Q: The target is an ASCH domain-containing protein from Eubacteriales, possibly just one domain of it, and the binder is a 73-residue minibinder.

Target: MSKAVLISIRPMWSQKIMSGQKTVEVRKTRPKMNPPFKCYIYKCGNGKVIGEFLCDEIIEDRTYGHNEEFYRAACMSAYDAAAYAMQSPMYGWHISDLRVYDHPRDLWEFTGLRQTRFGWEPVPITRPPQSWRYVEEELWND

Starting design: MSEADRKEAARLEASMDKLIKIHQGLDKQKMAVEAKYPKGHPDRIAQVGILDGEMKGVAKEFQKLLNRLKALQ

The two are predicted to dock like this:
């Protein structure tokens, strides 16, 4: 069983990701597993998973917006980046191998993972995560 | 944008840049305290608490100035 991430992204930012403008997604947390790992994009508001990418690097940024490459890739102004970073740490999840689904998928097609004292346990996904959550990685050919 | 708005925007940006430096300095102090003491140490708890309070105040002021700057376009 391979662990992946289901990540909730607002429509404006998901559009920038799907167009290739935004290659870094900024979050206050990161999964404990190291890159690379698969990420499934849940588009907030419409209830669908619209695509996937490989997170191949996580960048911890404490520059308060001074890393011009980082915040440009994140589609953030320097001051917006600084305001966000004041809640440190700030993690940039680098987006690679983007795949846009021809047909958006339902949340119930994915299996959540919950850590217990006995290991990882599969659980149904009945609602989108607030930020992101662990899910099983799908292994399939189209 | 009027000349008055342009001058106010510049003043806000100068203040915001200063707040960034202050916040960065406080964060460095916090990291130094965390490197010096183990979790649970009374001096760590006290010092981190003070620094966290100061950092939250700076972050709140920064957001206030950013909102004003955005209102000027």
């Amino acid at each position: 069983m391979s662990k992946a991430v289901l990540i909730s992204i607002r429509p404006m930012w998901s559009q920038k990701i799907m167009s290739g403008q935004k290659t870094v997604e900024v979050r206050k947390t990161r999964p404990k597993m190291n890159p690379p790992f698969k990420c499934y994009i849940y588009k907030c508001g419409n209830g669908k998973v619209i695509g996937e990418f490989l997170c191949d690097e996580i960048i911890e940024d404490r520059t308060y917006g001074h890393n011009e490459e980082f915040y440009r890739a994140a589609c953030m102004s320097a001051y917006d980046a600084a305001a966000y970073a004041m809640q440190s740490p700030m993690y940039g999840w680098h987006i690679s191998d983007l795949r846009v689904y021809d047909h958006p998928r339902d949340l119930w097609e994915f299996t959540g993972l919950r850590q217990t004292r006995f290991g990882w346990e599969p659980v149904p996904i009945t609602r989108p995560p607030q930020s992101w959550r662990y899910v099983e990685e799908e292994l399939w050919n189209d | 944008m009027s000349e008055a708005d342009r001058k106010e925007a510049a003043r806000l940006e100068a203040s915001m840049d200063k707040l960034i430096k202050i916040h960065q300095g406080l964060d460095k102090q916090k990291m130094a305290v965390e490197a010096k003491y183990p979790k649970g140490h009374p001096d760590r708890i006290a010092q981190v608490g003070i620094l966290d309070g100061e950092m939250k105040g700076v972050a709140k002021e920064f957001q206030k100035l950013l909102n004003r700057l955005k209102a000027l376009q």

How does this design sit on the target?

A: The structures are models, and the verdict on whether an edit strengthens, weakens or maintains binding also comes from computation, not measurement. Two binder helices cover a target loop, Arg62 to His66, and a helical stretch, Tyr79 to Gln87.

On the binder's first helix, Glu13, Met16, Asp17 and Ile20 gather around target Tyr79. His23 and Gln24 meet target Tyr64, and Asp27 forms a salt bridge with target Arg62. On the second helix, Phe62 lies against the target's Tyr79, Ala82, Ala83 and Met86. Ala59 touches Met86, Leu66 and Leu69 touch Tyr79, and Lys70 pairs with target Asp80.

Q: Every edit is to the binder, and each round is compared with the template, the best design up to that point. What does p.Asp17Gln do?

A: Computed binding stays about level, so the edit is not kept. On the first helix, glutamine hydrogen-bonds to target Tyr79 as aspartate does, though binder Ile20 loses touch with that ring. The bond apparently does not need a negative charge.

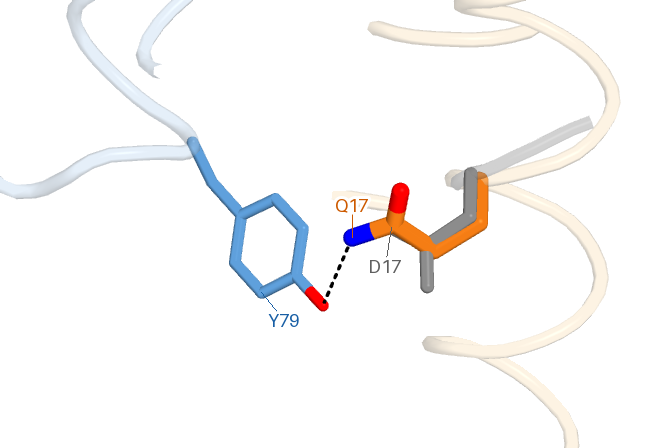
The p.Asp17Gln edit beside target Tyr79, with the old side chain gray, the new one orange and target residues blue. Only one of the repeated predictions is pictured each time, with dashes for its possible hydrogen bonds; a bond that most other predictions lack is treated as absent in the text.

Q: And p.Leu19Ile/p.Phe62Trp together?

A: The pair is computed to be unfavorable and is dropped. In the template, Leu19 only grazes target Met86, while Phe62 rests on Tyr79, Ala82, Ala83 and Met86. The edited binder cannot be placed reliably, so its contacts are unknown. Tryptophan may be too bulky for that patch, but the two edits cannot be judged separately.

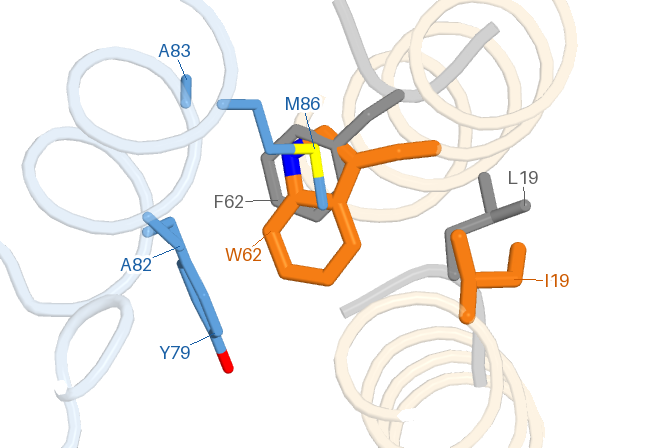
The p.Leu19Ile/p.Phe62Trp edits with target Tyr79, Ala82, Ala83 and Met86.

Q: What about p.Leu69Ser, on the second helix?

A: It is expected to make little difference. Leucine touches target Tyr79, whereas the small, polar serine makes no lasting contact with the target. That suggests the leucine's contact is peripheral. The template stands.

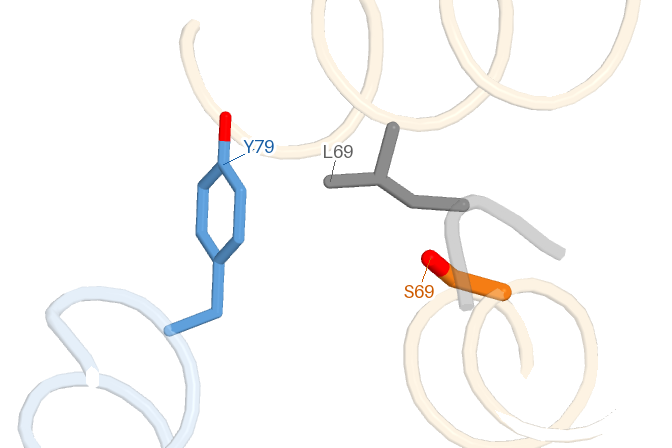
The p.Leu69Ser edit near target Tyr79.

Q: And p.Leu69Val at the same position?

A: This too is computed to be neutral and is not adopted. Valine keeps the hydrophobic character but is shorter than leucine and does not consistently reach target Tyr79. Polar or nonpolar, a smaller residue seems acceptable here.

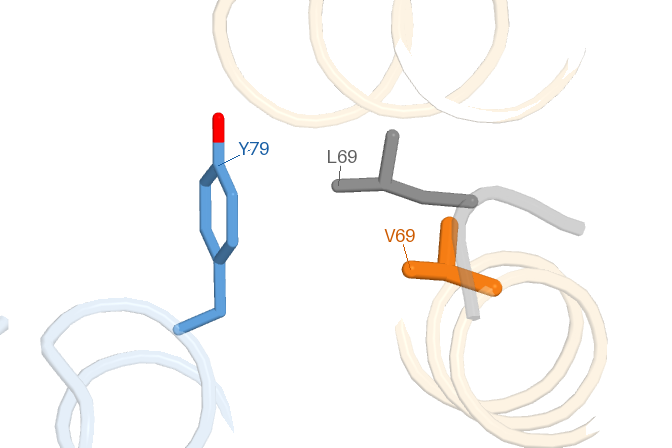
The p.Leu69Val edit near target Tyr79.

Q: How does p.Phe62His fare?

A: Computed binding goes down, and phenylalanine stays. The model finds no trustworthy placement for this binder, so there are no new contacts to compare. Histidine is smaller and more polar, which plausibly suits the largely nonpolar surface of target Tyr79, Ala82, Ala83 and Met86 less well.

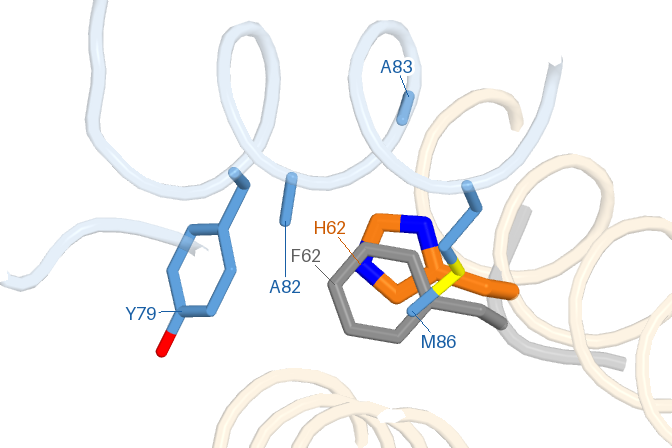
The p.Phe62His edit with target Tyr79, Ala82, Ala83 and Met86.

Q: What happens with p.Glu13Asn, on the first helix?

A: The complex is predicted to be about as stable as before, so the template is unchanged. Asparagine lies against target Tyr79 as glutamate does, and the binder's backbone at this position now hydrogen-bonds to the tyrosine. Neither that bond nor the loss of charge brings an evident benefit.

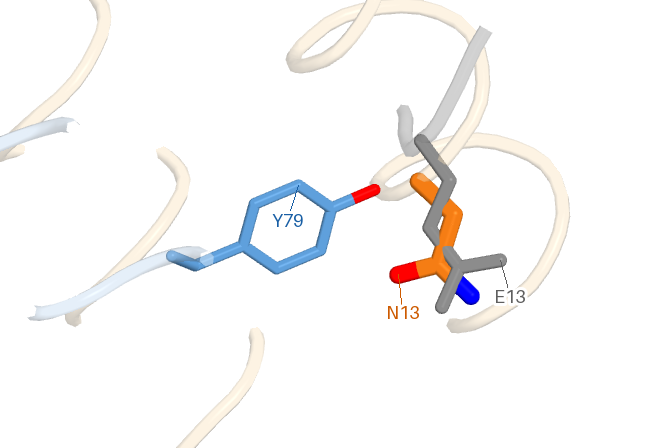
The p.Glu13Asn edit beside target Tyr79.

Q: What comes of p.Glu13Lys/p.Gln24Leu?

A: Together they leave computed binding essentially unchanged and are not carried forward. Lys13 keeps the contact with target Tyr79 and adds a hydrogen bond from its backbone. Leu24 leans on target Tyr64 as glutamine does. Nearby, binder Asp27 comes against Tyr64, while His23 loses its hydrogen bond to it. The edits could each be neutral, or they could offset one another.

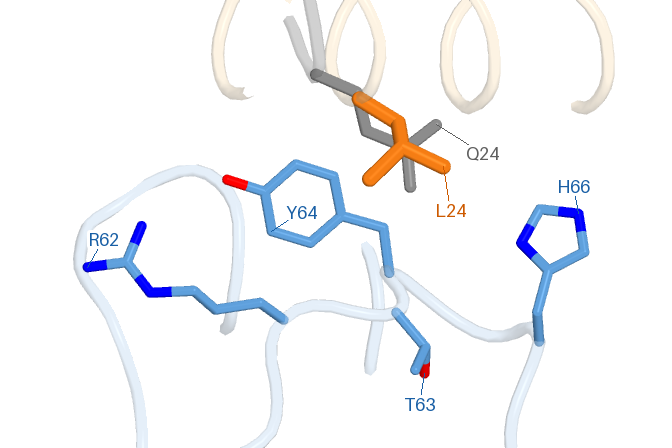
The p.Gln24Leu edit of this pair, with target Arg62, Thr63, Tyr64 and His66.

Q: What does p.His23Phe do?

A: It is predicted to stabilize the complex and enters the template. Histidine sits against target Tyr64 and Met86, hydrogen-bonding to the tyrosine and to the methionine's backbone. Phenylalanine gives up those bonds but touches both residues, and binder Asp27 gains a hydrogen bond to Tyr64. A larger, nonpolar ring probably suits these aromatic and sulfur-containing neighbors better.

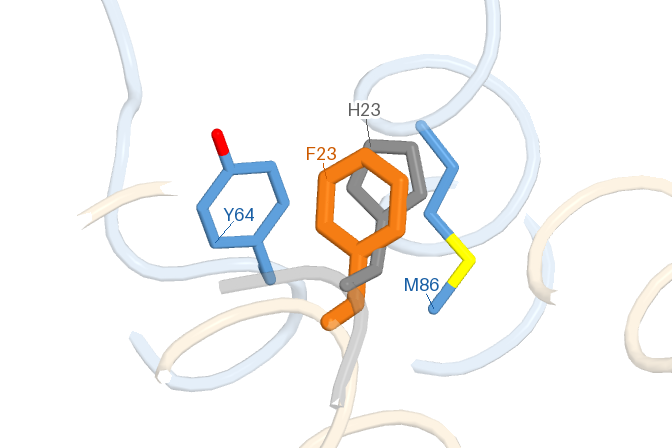
The p.His23Phe edit with target Tyr64 and Met86.

Q: And p.Phe23Leu on that template?

A: This edit is expected to hurt, so Phe23 remains. Leucine still reaches target Tyr64 and Met86, so the identity of the partners does not explain the drop. Being hydrophobic seems insufficient, and a broad, flat ring may fit more closely than a branched chain.

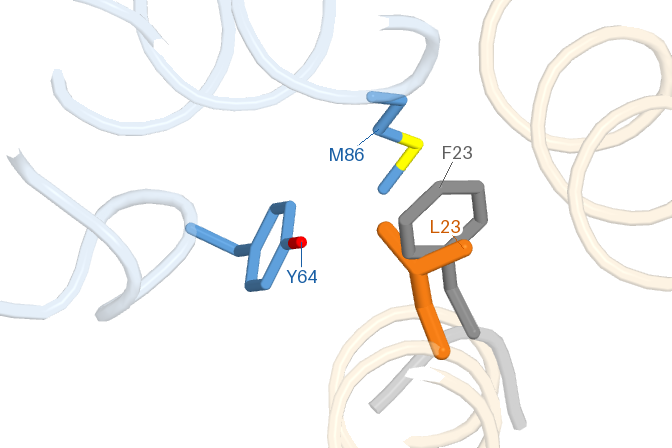
The p.Phe23Leu edit with target Tyr64 and Met86.

Q: What about p.Glu13Lys alone?

A: Computed binding goes up, and Lys13 joins Phe23 in the template. Here both glutamate and lysine lie against target Tyr79 and hydrogen-bond to it through their backbone, so the contacts do not account for the gain. The reversed charge may agree better with the surroundings. The earlier neutral round with lysine also had Leu24 and His23, either of which could have masked a benefit.

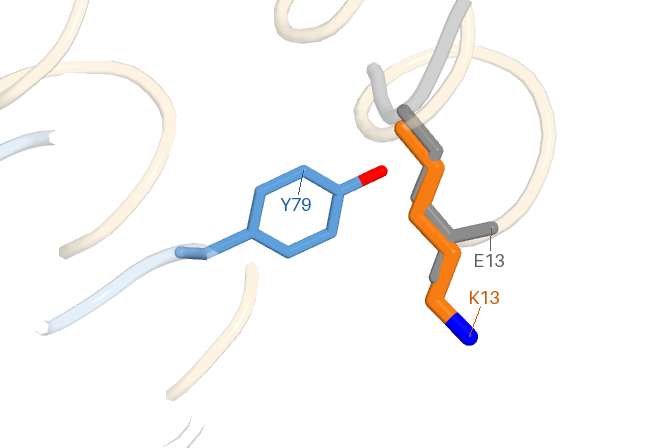
The p.Glu13Lys edit beside target Tyr79.

Q: How does p.Ile20Met/p.Met31Glu turn out?

A: The pair is computed to be strongly favorable, and both edits go into the template. Ile20 touches the target's Tyr79, Ala82 and Met86. The longer, flexible Met20 keeps Tyr79 and Ala82, leaves Met86 and extends to Gly65 and His66, linking the target's helix and loop. Farther along the first helix, Met31 only brushes target Arg62, whereas Glu31 lies along it and forms a salt bridge. Either change could contribute, and this round cannot divide the credit.

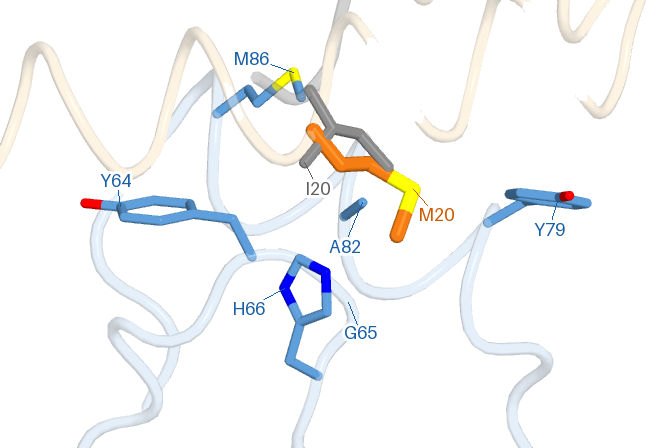
The p.Ile20Met edit of this pair, with target Tyr64, Gly65, His66, Tyr79, Ala82 and Met86.

Q: What is the effect of p.Asp17Trp?

A: It is predicted to destabilize the complex severely and is discarded. Tryptophan keeps aspartate's contact and hydrogen bond with target Tyr79 and also reaches Gly65 and His66. However, binder Lys13 loses its backbone bond to Tyr79, and Leu69 loses contact with the ring. The bulky indole may crowd a region that Met20 already occupies, so touching more of the target need not help.

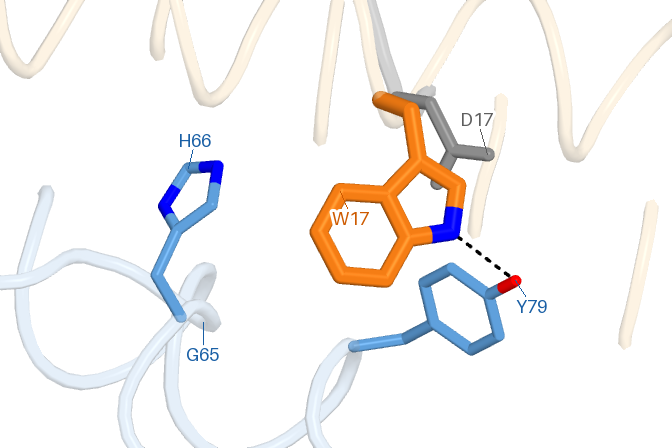
The p.Asp17Trp edit with target Gly65, His66 and Tyr79.

Q: What about p.Phe23His, restoring the starting residue?

A: Computed binding goes down sharply, and the template keeps phenylalanine. Histidine still touches target Tyr64 and Met86, but without the hydrogen bonds it makes in the starting design. Binder Glu31 also stops lying along target Arg62, and binder Gln63 loses a hydrogen bond to target Gln87. The smaller, polar ring seems to unsettle the interface beyond its own neighbors.

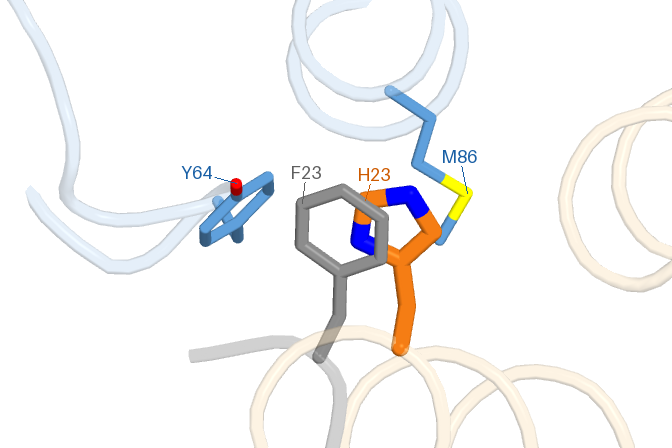
The p.Phe23His edit with target Tyr64 and Met86.

Q: And p.Glu31Gln?

A: It is expected neither to help nor to hurt appreciably, so Glu31 stays. Glutamine still rests against target Arg62 but cannot form the salt bridge, and binder Lys13 loses its backbone bond to target Tyr79. The charge at position 31 therefore looks dispensable. This hints that Met20 matters in the earlier pair, though it does not isolate that edit.

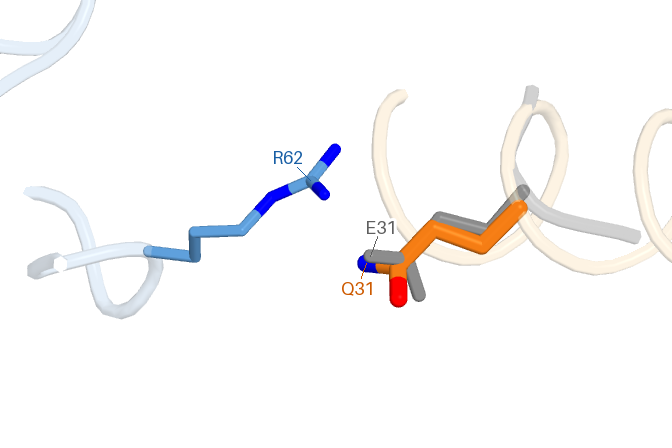
The p.Glu31Gln edit beside target Arg62.

Q: How does p.Phe23Tyr compare?

A: Computed binding holds roughly steady, and the edit is not taken up. Tyrosine keeps phenylalanine's contacts with target Tyr64 and Met86 and adds a hydrogen bond to the Met86 backbone, without a clear payoff. Considered alongside leucine and histidine, this points to the six-membered aromatic ring as the useful feature.

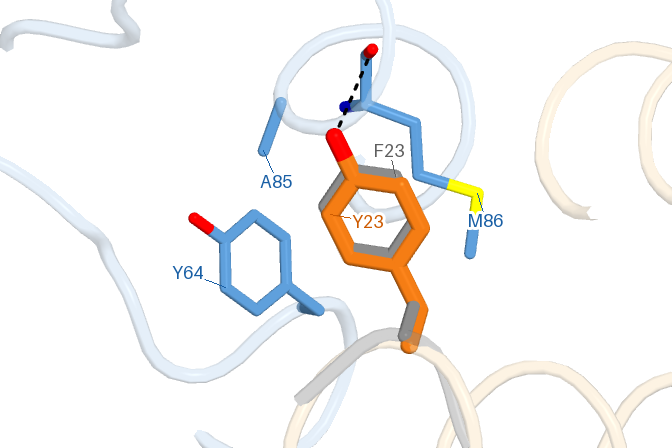
The p.Phe23Tyr edit with target Tyr64, Ala85 and Met86.

Q: What does p.Phe62Leu do on the second helix?

A: It is computed to be unfavorable, so Phe62 is retained. Leucine covers target Ala82, Ala83 and Met86 but no longer reaches Tyr79, and binder Leu69 loses that tyrosine as well. Phenylalanine seems to have both the reach and the nonpolar character to span the whole patch.

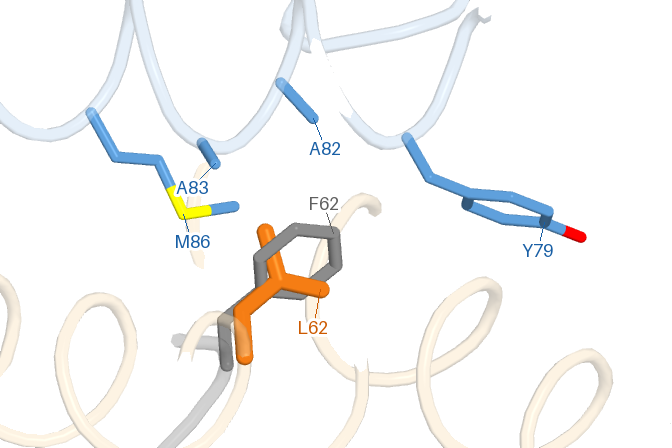
The p.Phe62Leu edit with target Tyr79, Ala82, Ala83 and Met86.

Q: What happens with p.Asp27Val?

A: It is expected to hurt a great deal and is left out. Aspartate forms a salt bridge with target Arg62, hydrogen-bonds to Tyr64 and lies against its ring. Valine keeps only the ring contact. Binder Gln24 also stops resting on Tyr64, and Glu31 on Arg62. The carboxylate probably anchors the first helix to the target loop, although valine's poor helix-forming tendency could add to the loss.

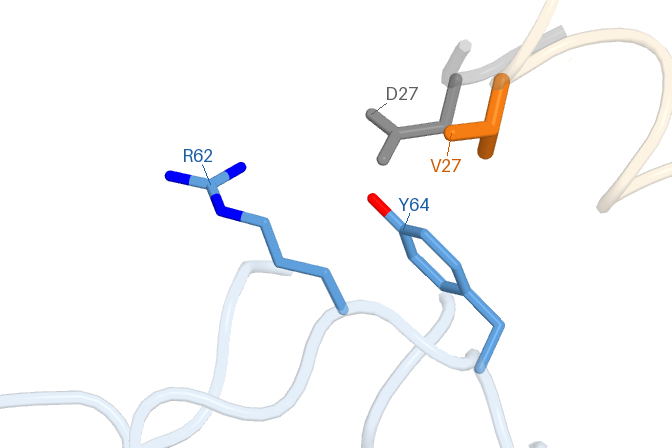
The p.Asp27Val edit with target Arg62 and Tyr64.

Q: And p.Glu31Asp?

A: The edit is computed to be roughly neutral, and the template stays as it is. The shorter aspartate keeps the salt bridge with target Arg62 but no longer lies along its side chain. Since glutamine does the converse with a similar result, either way of meeting the arginine appears to suffice.

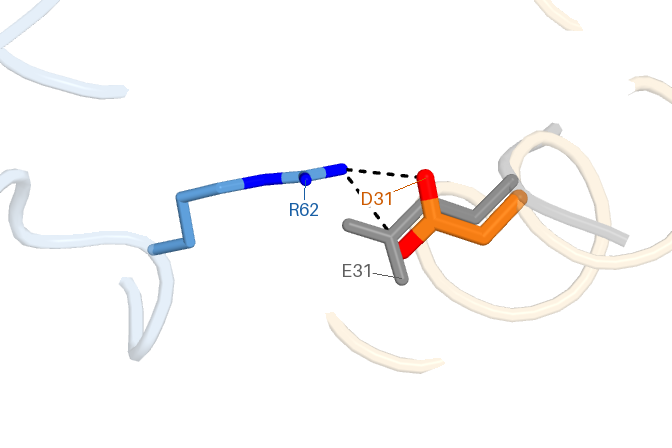
The p.Glu31Asp edit beside target Arg62.

Q: Which design comes out best overall?

A: It is the one carrying p.Glu13Lys/p.Ile20Met/p.His23Phe/p.Met31Glu. Its computed binding is far above that of the starting design, and its interface is modelled with confidence.

Final design: MSEADRKEAARLKASMDKLMKIFQGLDKQKEAVEAKYPKGHPDRIAQVGILDGEMKGVAKEFQKLLNRLKALQ

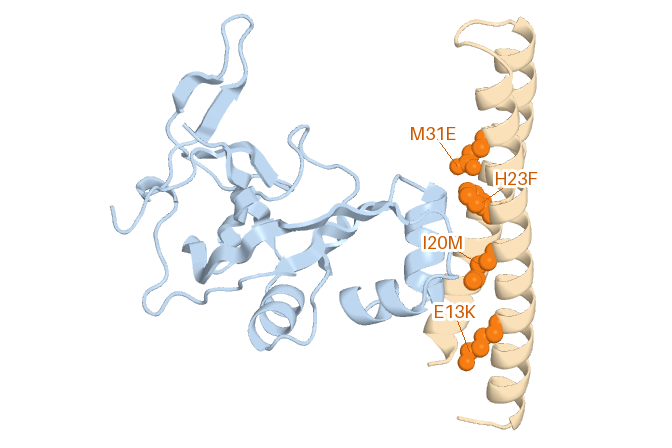
The whole final complex, with the target pale blue, the binder pale orange and the side chains that differ from the start as orange spheres.

Q: What does this target want from a binder?

A: The predictions favor aromatic rings on either side of target Met86. Binder position 23 takes phenylalanine or tyrosine against Tyr64, and position 62 takes phenylalanine across Tyr79, Ala82 and Ala83. They also favor aspartate at binder position 27, where it engages both Arg62 and Tyr64 in the target loop.

Methionine at binder position 20, spanning the target's loop and helix, is favored together with a polar residue at 31 facing Arg62, where glutamate, glutamine and aspartate fare alike. Beside target Tyr79, the models prefer lysine to glutamate at 13 and accept a modestly sized hydrogen-bonding residue, aspartate or glutamine, at 17. Position 69 tolerates smaller side chains.

The predictions argue against leucine or histidine at 23 and 62, tryptophan at 17 and valine at 27. Tryptophan at 62 is doubtful too, though it appears only alongside another edit. Overall, they favor well-fitting rings and a polar anchor on the target loop over added bulk or extra hydrogen bonds for their own sake.